Scientist: The target is a bacterial FAS1 domain-containing protein: MTDHSIELHDIVDTAVAAGAFTTLVAAVTAADLGAVLKGEGPFTVFAPSDDAFAKLPAGTVEDLIKPENKAKLTAILTLHVVSGKVMAADITQAMDAASVNGEALHIDPTDGVSVNGAKVTTADIDCTNGVIHVIDTVILPKA

The starting binder is: SRLRRRRPRRFFRNFIAFVLKRFGPGKTREEVREIYRRLMPEDIQERYPEIFEEVLEEYFEEMARRNQ

Folding the sequences together gives this model.
Amino acid sequence: MTDHSIELHDIVDTAVAAGAFTTLVAAVTAADLGAVLKGEGPFTVFAPSDDAFAKLPAGTVEDLIKPENKAKLTAILTLHVVSGKVMAADITQAMDAASVNGEALHIDPTDGVSVNGAKVTTADIDCTNGVIHVIDTVILPKA
Amino acid sequence: SRLRRRRPRRFFRNFIAFVLKRFGPGKTREEVREIYRRLMPEDIQERYPEIFEEVLEEYFEEMARRNQ
Repeated sequence: MTDHSIELHDIVDTAVAAGAFTTLVAAVTAADLGAVLKGEGPFTVFAPSDDAFAKLPAGTVEDLIKPENKAKLTAILTLHVVSGKVMAADITQAMDAASVNGEALHIDPTDGVSVNGAKVTTADIDCTNGVIHVIDTVILPKA
Repeated sequence: SRLRRRRPRRFFRNFIAFVLKRFGPGKTREEVREIYRRLMPEDIQERYPEIFEEVLEEYFEEMARRNQ
């Protein structure tokens, strides 16, 4: 019997420990959403990796984290958050899930899990207050 | 090993790279610290001050060696 156990952390601490979400953590801080994502939840977060953010046009991240763009940044970030715990096994057919920003996400398991076309590359990262699914593209609000 | 005892050195290295890429590669250590204080969650700053400083110094020393 091993003398240690795996200790879970909240969504923000888990993203920090993983090391590939530096842009996301900076954006969450700029939007003042850190305390929200450390709250009780449960939350499902579709977390774009640093590589996902790198696909955005040059200058986009820099503009979004300016104080004057906080509302736009908040809308983008809260689009990635669903209240409740949605595990990959729960996605048995295409479905819509309401994001925290109010806009629906279309989740499709047909060829691996995708969310508004963003591909889930790692699913079911368990956190004390929810679950993280890593996505390869930033989800943007409709027009 | 346990997540509590791991150092998130990769995260801080990526953050410094992010700062230099997005805000200018000519930033000084102190300018990176200023951006870090603004864009890093406060509890993470308080939890890992030694790791951040270690990684920051390592990063800048590596840059200096590459420019020789």

Colleague: However plausible, these structures and binding effects are computed, not measured.

Scientist: Can the binder's F11Q/D43N variant out-bind the starting design, our reference?

Colleague: No, it is predicted to fall far short, with no reliable pose. Binder Phe11 rests against target Val16, Gly19, Thr22 and Val25, and binder Asp43 pairs with target Lys38. Losing either the hydrophobic ring or the charge could be responsible.

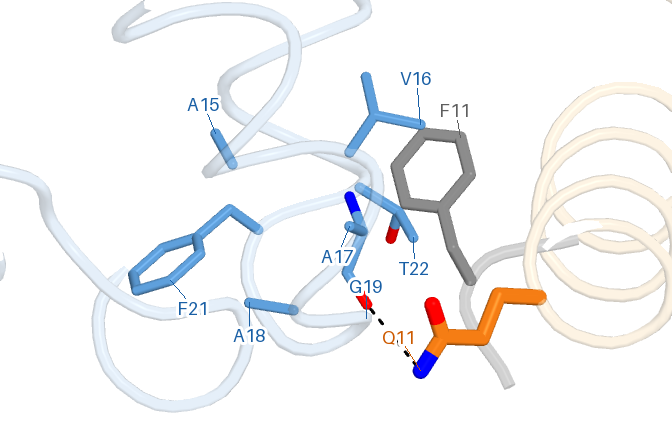
F11Q near target Val16, Gly19 and Thr22, with the old side chain gray, the new one orange and target residues blue. The close-ups each come from a single predicted structure, whose polar contacts are dashed; the discussion ignores those that don't recur across predictions.

Scientist: Would F15T/R22Y bind more weakly than the reference, or more strongly?

Colleague: Far more weakly, the predictions say. Binder Phe15 only grazes target Thr22 and Ala26, but Arg22 lies against target Val61 and forms a salt bridge with Glu62. Tyrosine lacks that charge, and the variant's placement is uncertain.

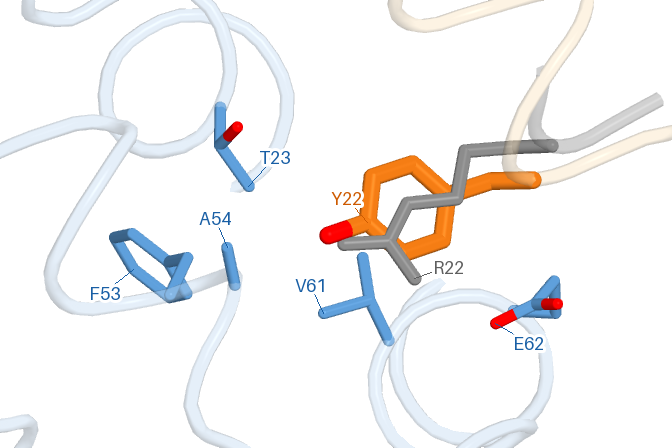
R22Y near target Thr23, Val61 and Glu62.

Scientist: Is R10H/D43E affinity-enhancing, affinity-reducing or affinity-neutral?

Colleague: Sharply affinity-reducing, as modelled. Binder Arg10 merely brushes target Ala18 and Gly19, and glutamate keeps the charge that pairs with target Lys38. With no dependable new pose, the contacts leave this unexplained.

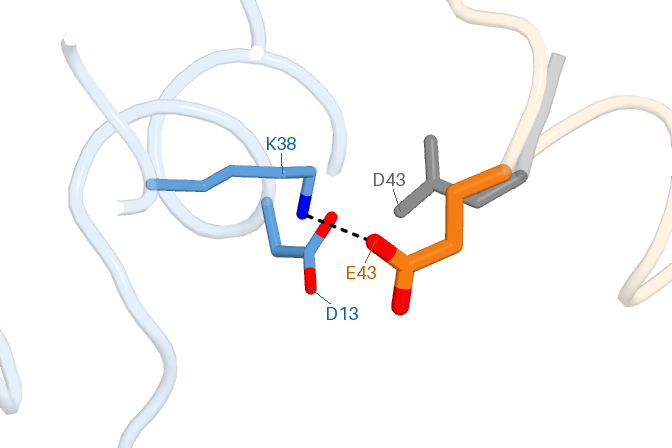
D43E beside target Asp13 and Lys38.

Scientist: Will R22N/P41L let the binder engage the target more strongly?

Colleague: No, predicted binding is much weaker, without a settled pose. Asparagine gives up the salt bridge to target Glu62, while leucine replaces a rigid loop proline resting on target Val25. This step cannot separate their effects.

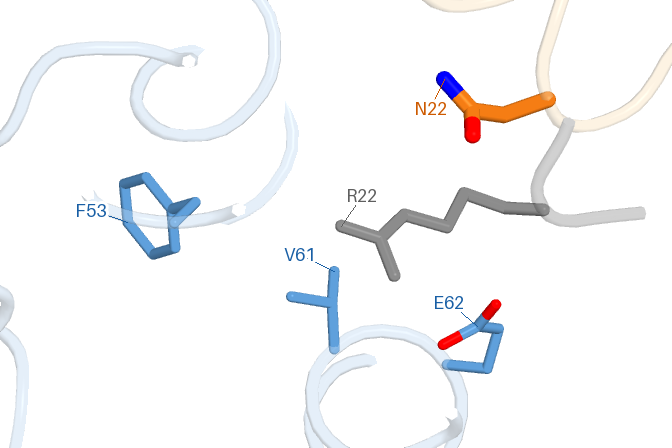
R22N overlaid on the reference pose, near target Val61 and Glu62.

Scientist: Can N14D/F18L out-bind the reference?

Colleague: No, it falls far short in the predictions and cannot be placed reliably. Binder Asn14 hydrogen-bonds to the target's Gly19 backbone, and binder Phe18 covers target Thr23 and Ala26. Aspartate's side chain cannot donate a hydrogen bond and leucine is smaller, so both may contribute.

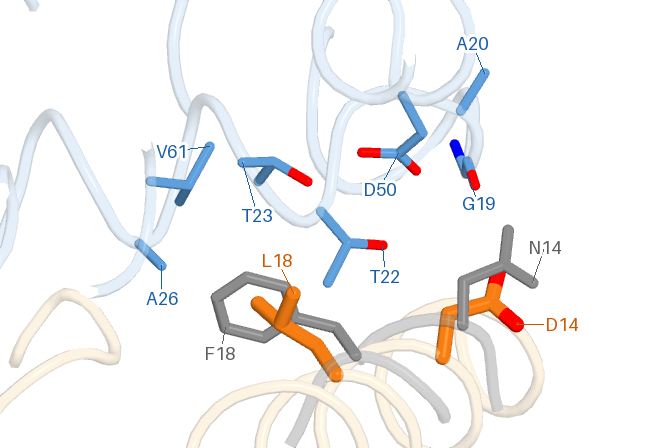
N14D/F18L near target Gly19, Thr22, Thr23 and Ala26.

Scientist: Would F15I/R22Y be weaker or stronger?

Colleague: It is expected to be much weaker, with no clear docking position. Isoleucine keeps binder position 15 hydrophobic, but the ring there and the salt bridge to target Glu62 are again both gone.

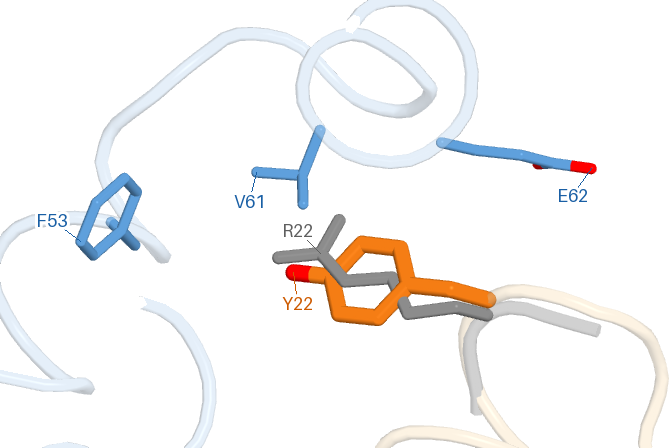
R22Y beside target Phe53, Val61 and Glu62.

Scientist: How would you categorise R2L/R22N?

Colleague: Affinity-reducing, by prediction. Binder position 2 skims target Ser5 either way, while Asn22 only brushes target Val61 and Glu62. That looser contact might matter, but neither mutation is isolated here.

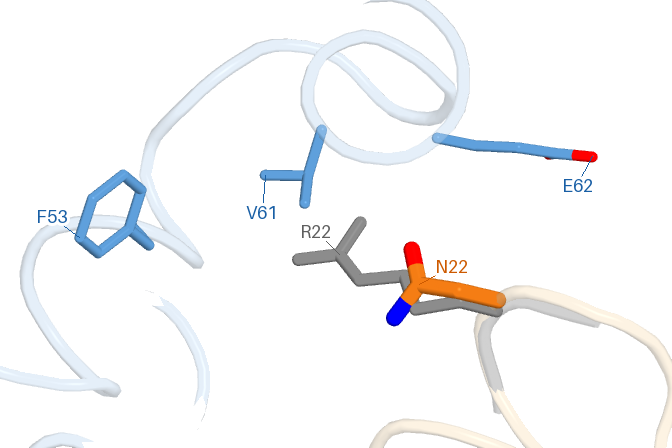
R22N beside target Phe53, Val61 and Glu62.

Scientist: Will R2L/V55A engage the target more strongly?

Colleague: No, about as strongly, as computed, so the reference stands. Binder position 2 trades a glancing contact with target Ser5 for one with His9. Binder position 55, in the fourth helix, has no lasting target contact before or after.

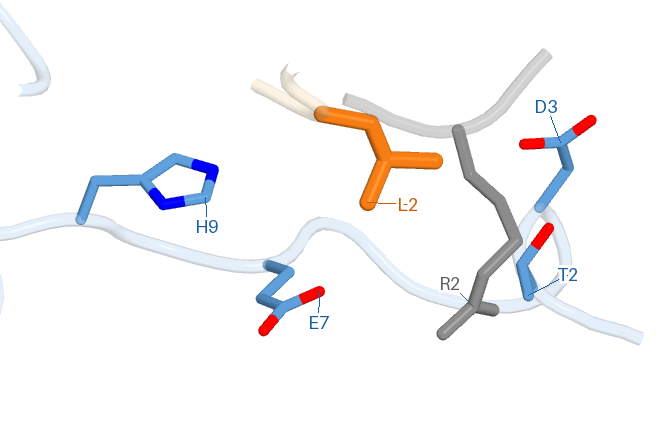
R2L near target Glu7 and His9, with the old binder overlaid on the new pose.

Scientist: Can P49A out-bind the reference?

Colleague: No, it is predicted to fall far short, and its pose becomes uncertain. Binder Pro49 makes no stable target contact, so contacts don't explain this. It may help shape the fourth helix.

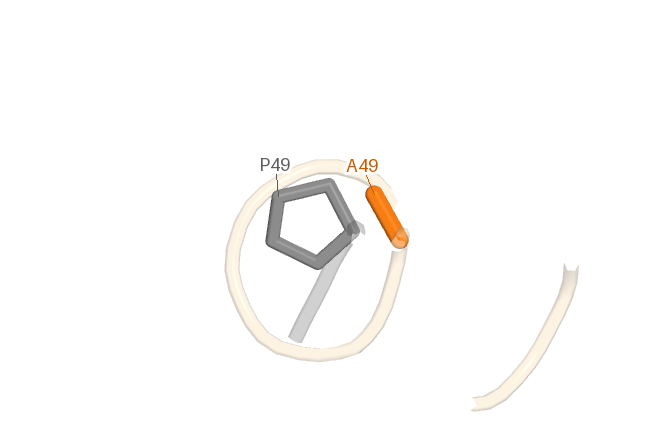
P49A overlaid on the reference pose, with no target residue close enough to draw.

Scientist: Would R10L/F18Y bind more weakly or more strongly?

Colleague: Far more weakly, as modelled, with no trustworthy pose. The binder loses a charge near target Ala18 and Gly19, and adds a hydroxyl to the ring lying on target Thr23 and Ala26. Burying that hydroxyl could be costly, though either mutation may be responsible.

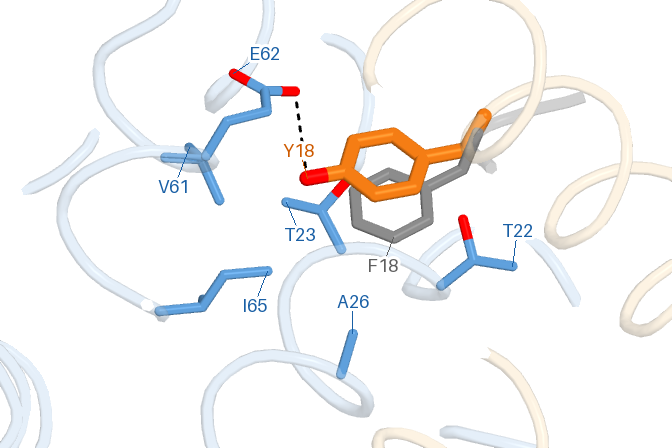
F18Y among target Thr23, Ala26, Val61 and Ile65.

Scientist: Which category fits R22N alone?

Colleague: Affinity-neutral in the predictions, so it isn't adopted. Binder Asn22 loses the bridge to target Glu62 but still meets Val61, and binder Phe18 gains contact with target Ile65. The bridge therefore looks dispensable, and cannot by itself explain the earlier losses.

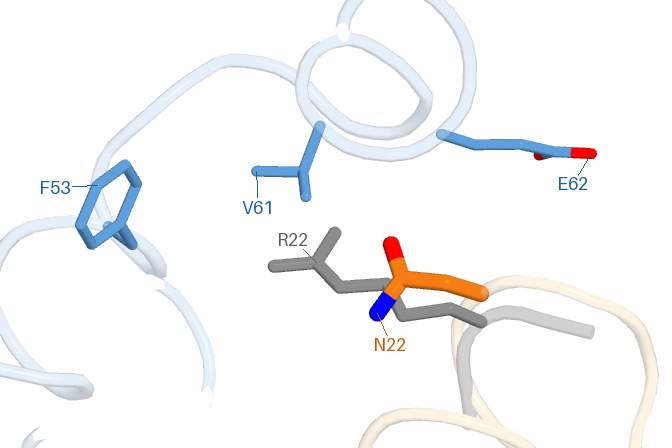
R22N near target Phe53, Val61 and Glu62.

Scientist: Will R22N/Y36R engage the target more strongly?

Colleague: Yes, predicted binding is stronger, and this becomes the reference. Binder Asn22 only grazes target Val61 and Glu62, and position 36, in the binder's second helix, holds no steady target contact with either side chain. Since R22N alone ties, Y36R appears to supply the gain in this pairing, though contacts don't show how.

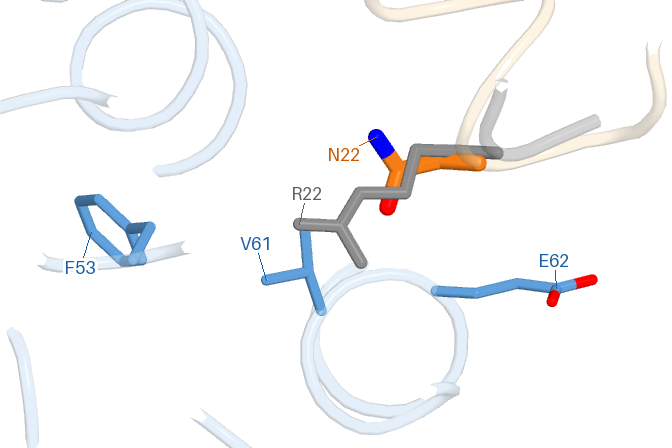
R22N alongside target Phe53, Val61 and Glu62.

Scientist: Can P8I out-bind that new reference?

Colleague: Yes, by a large predicted margin, and it is carried forward. Binder Pro8 has no lasting target contact, whereas Ile8 lightly touches target Val16. Binder Arg10 also gains hydrogen bonds to the backbone of target Ala17 and Ala18. Proline disrupts helices, so removing it may help the first helix position Arg10.

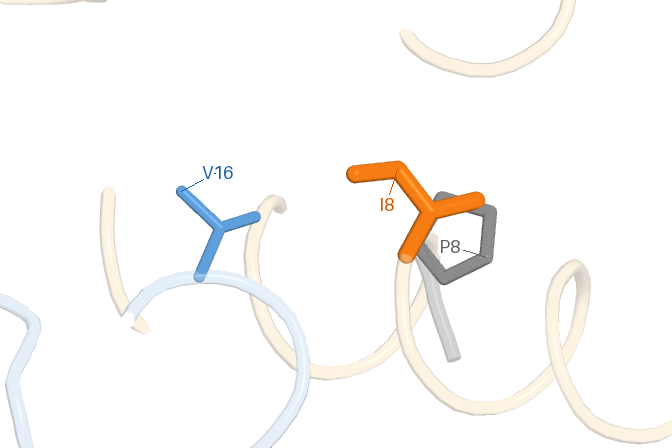
P8I beside target Val16.

Scientist: Would R47P weaken or strengthen binding?

Colleague: It is expected to weaken it greatly, leaving no reliable pose. Binder Arg47 forms a salt bridge with target Asp13, despite the like charge of target Lys38 nearby. Proline removes that bridge and may distort the third helix.

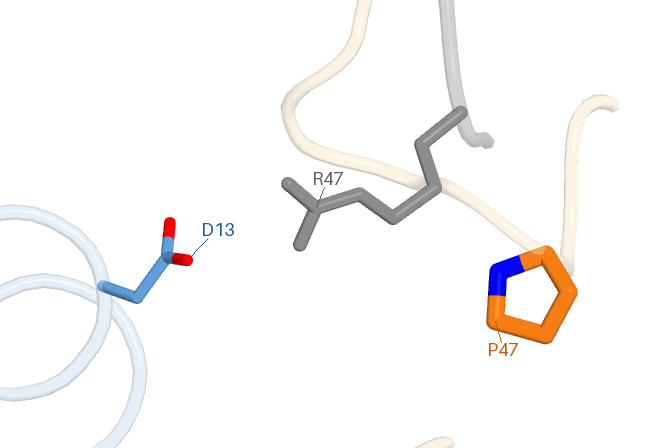
R47P overlaid on the reference pose, near target Asp13.

Scientist: How would you classify R2L/P25A?

Colleague: Affinity-neutral, as computed, and it isn't kept. Binder positions 2, in the first helix, and 25, in a loop, have no persistent target contact before or after.

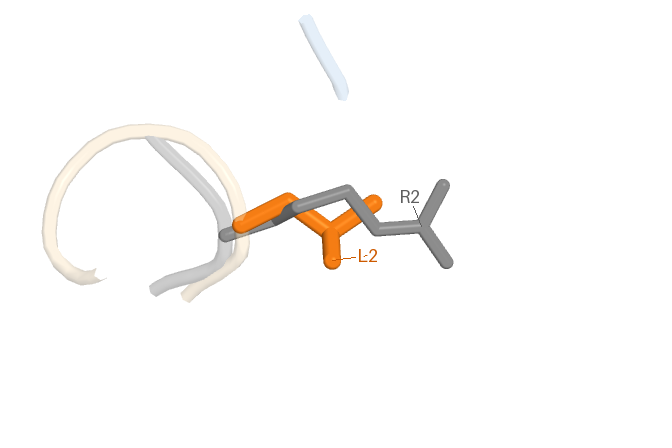
R2L, with no target residue close enough to draw.

Scientist: Will I8V engage the target more strongly?

Colleague: No, about as strongly, by prediction, so Ile8 stays. Valine loses the light touch on target Val16, while binder Ser1 gains a hydrogen bond to target Glu7 and binder Leu3 meets target His9 and Asp13. This fits the idea that removing proline matters more than reaching Val16, although the new contacts could be compensating.

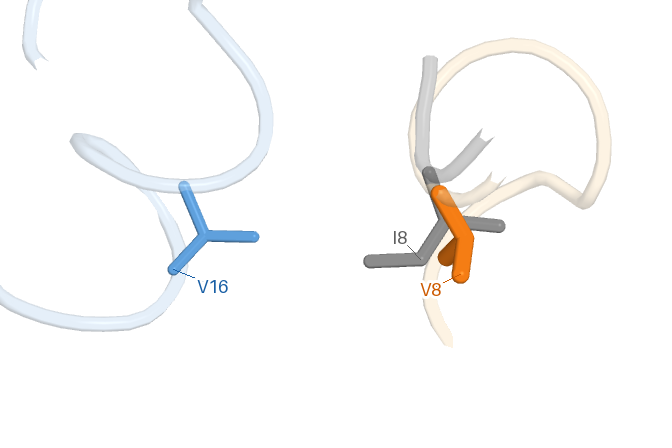
I8V beside target Val16.

Scientist: Can N22I out-bind the reference?

Colleague: No, it is predicted to tie, so Asn22 remains. Isoleucine fits more closely against target Val61 and Glu62, but binder Leu39 loses its packing with target Ala26. The two effects may cancel.

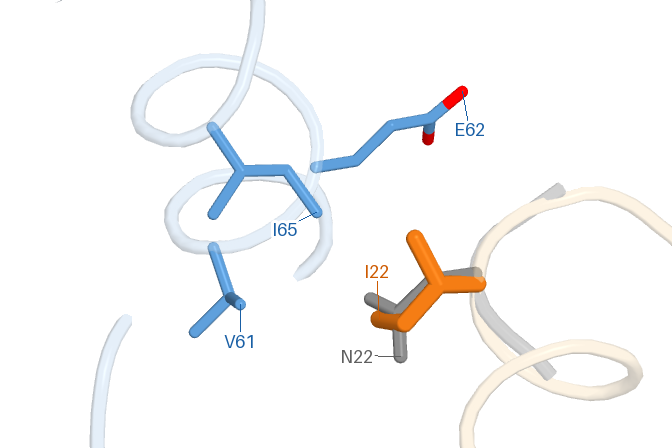
N22I near target Val61, Glu62 and Ile65.

Scientist: Would F11Y/P41N be weaker or stronger?

Colleague: Much weaker, as modelled, with an uncertain pose. Binder Phe11 covers target Val16, Thr22 and Val25, and binder Pro41 also leans on that last valine. Both mutations bring polar groups to a largely hydrophobic patch, which probably suits them poorly.

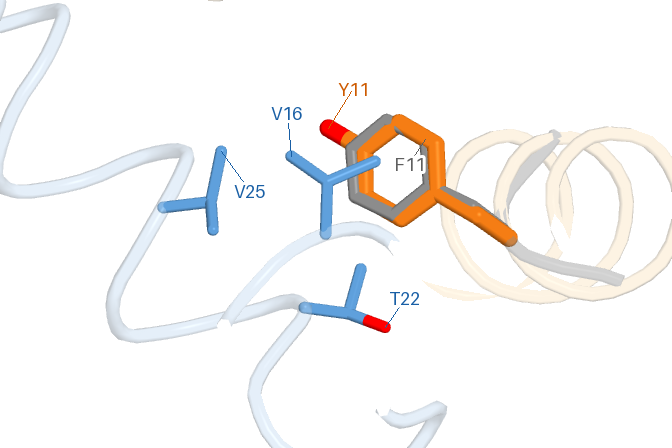
F11Y overlaid on the reference pose, near target Val16, Thr22 and Val25.

Scientist: Does F18R enhance affinity, reduce it or leave it unchanged?

Colleague: It greatly reduces predicted affinity. Binder Phe18 nestles among target Thr22, Thr23, Ala26, Val61 and Ile65. Arginine instead forms a salt bridge with target Asp50, and binder Arg10 loses its packing against target Gly19. The new charge pair apparently cannot replace the ring's fit.

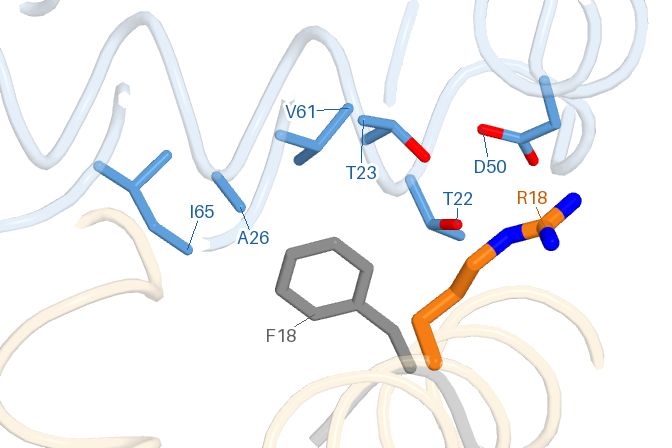
F18R among target Thr23, Ala26, Asp50, Val61 and Ile65.

Scientist: Which design comes out best overall?

Colleague: P8I/R22N/Y36R, predicted to bind far better than the start, with a confidently modelled interface: SRLRRRRIRRFFRNFIAFVLKNFGPGKTREEVREIRRRLMPEDIQERYPEIFEEVLEEYFEEMARRNQ

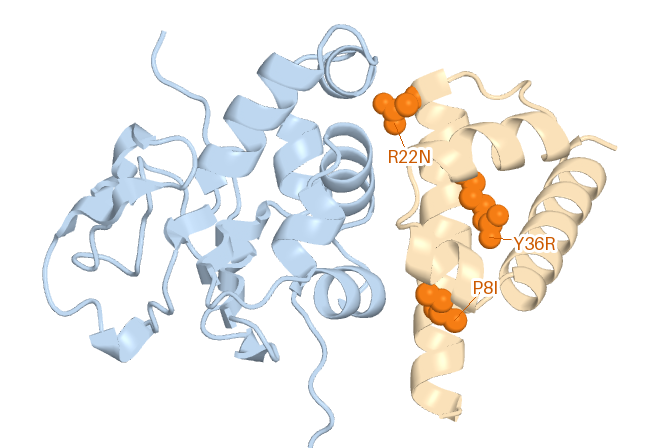
The final complex, with the target pale blue, the binder pale orange and the P8I/R22N/Y36R side chains as orange spheres.

Scientist: What does this target want from a binder?

Colleague: The predictions favor phenylalanines at binder positions 11 and 18, covering the target's hydrophobic surface from Val16 and Val25 to Ala26, Val61 and Ile65. Binder Phe23, Leu39, Pro41 and Ile44 extend that packing. Around it, they favor hydrogen-bond donors, binder Arg10 and Asn14, for the target backbone from Ala17 to Gly19, and complementary charges, binder Asp43 and Arg47, for target Lys38 and Asp13. Several of these roles rest only on contacts or paired mutations.

They also favor isoleucine or valine over proline at binder position 8, and arginine at 36 alongside Asn22, while position 22 itself tolerates arginine, asparagine or isoleucine. They weigh against putting polar or charged groups on the hydrophobic patch, introducing proline at 47, or replacing Pro49 with alanine.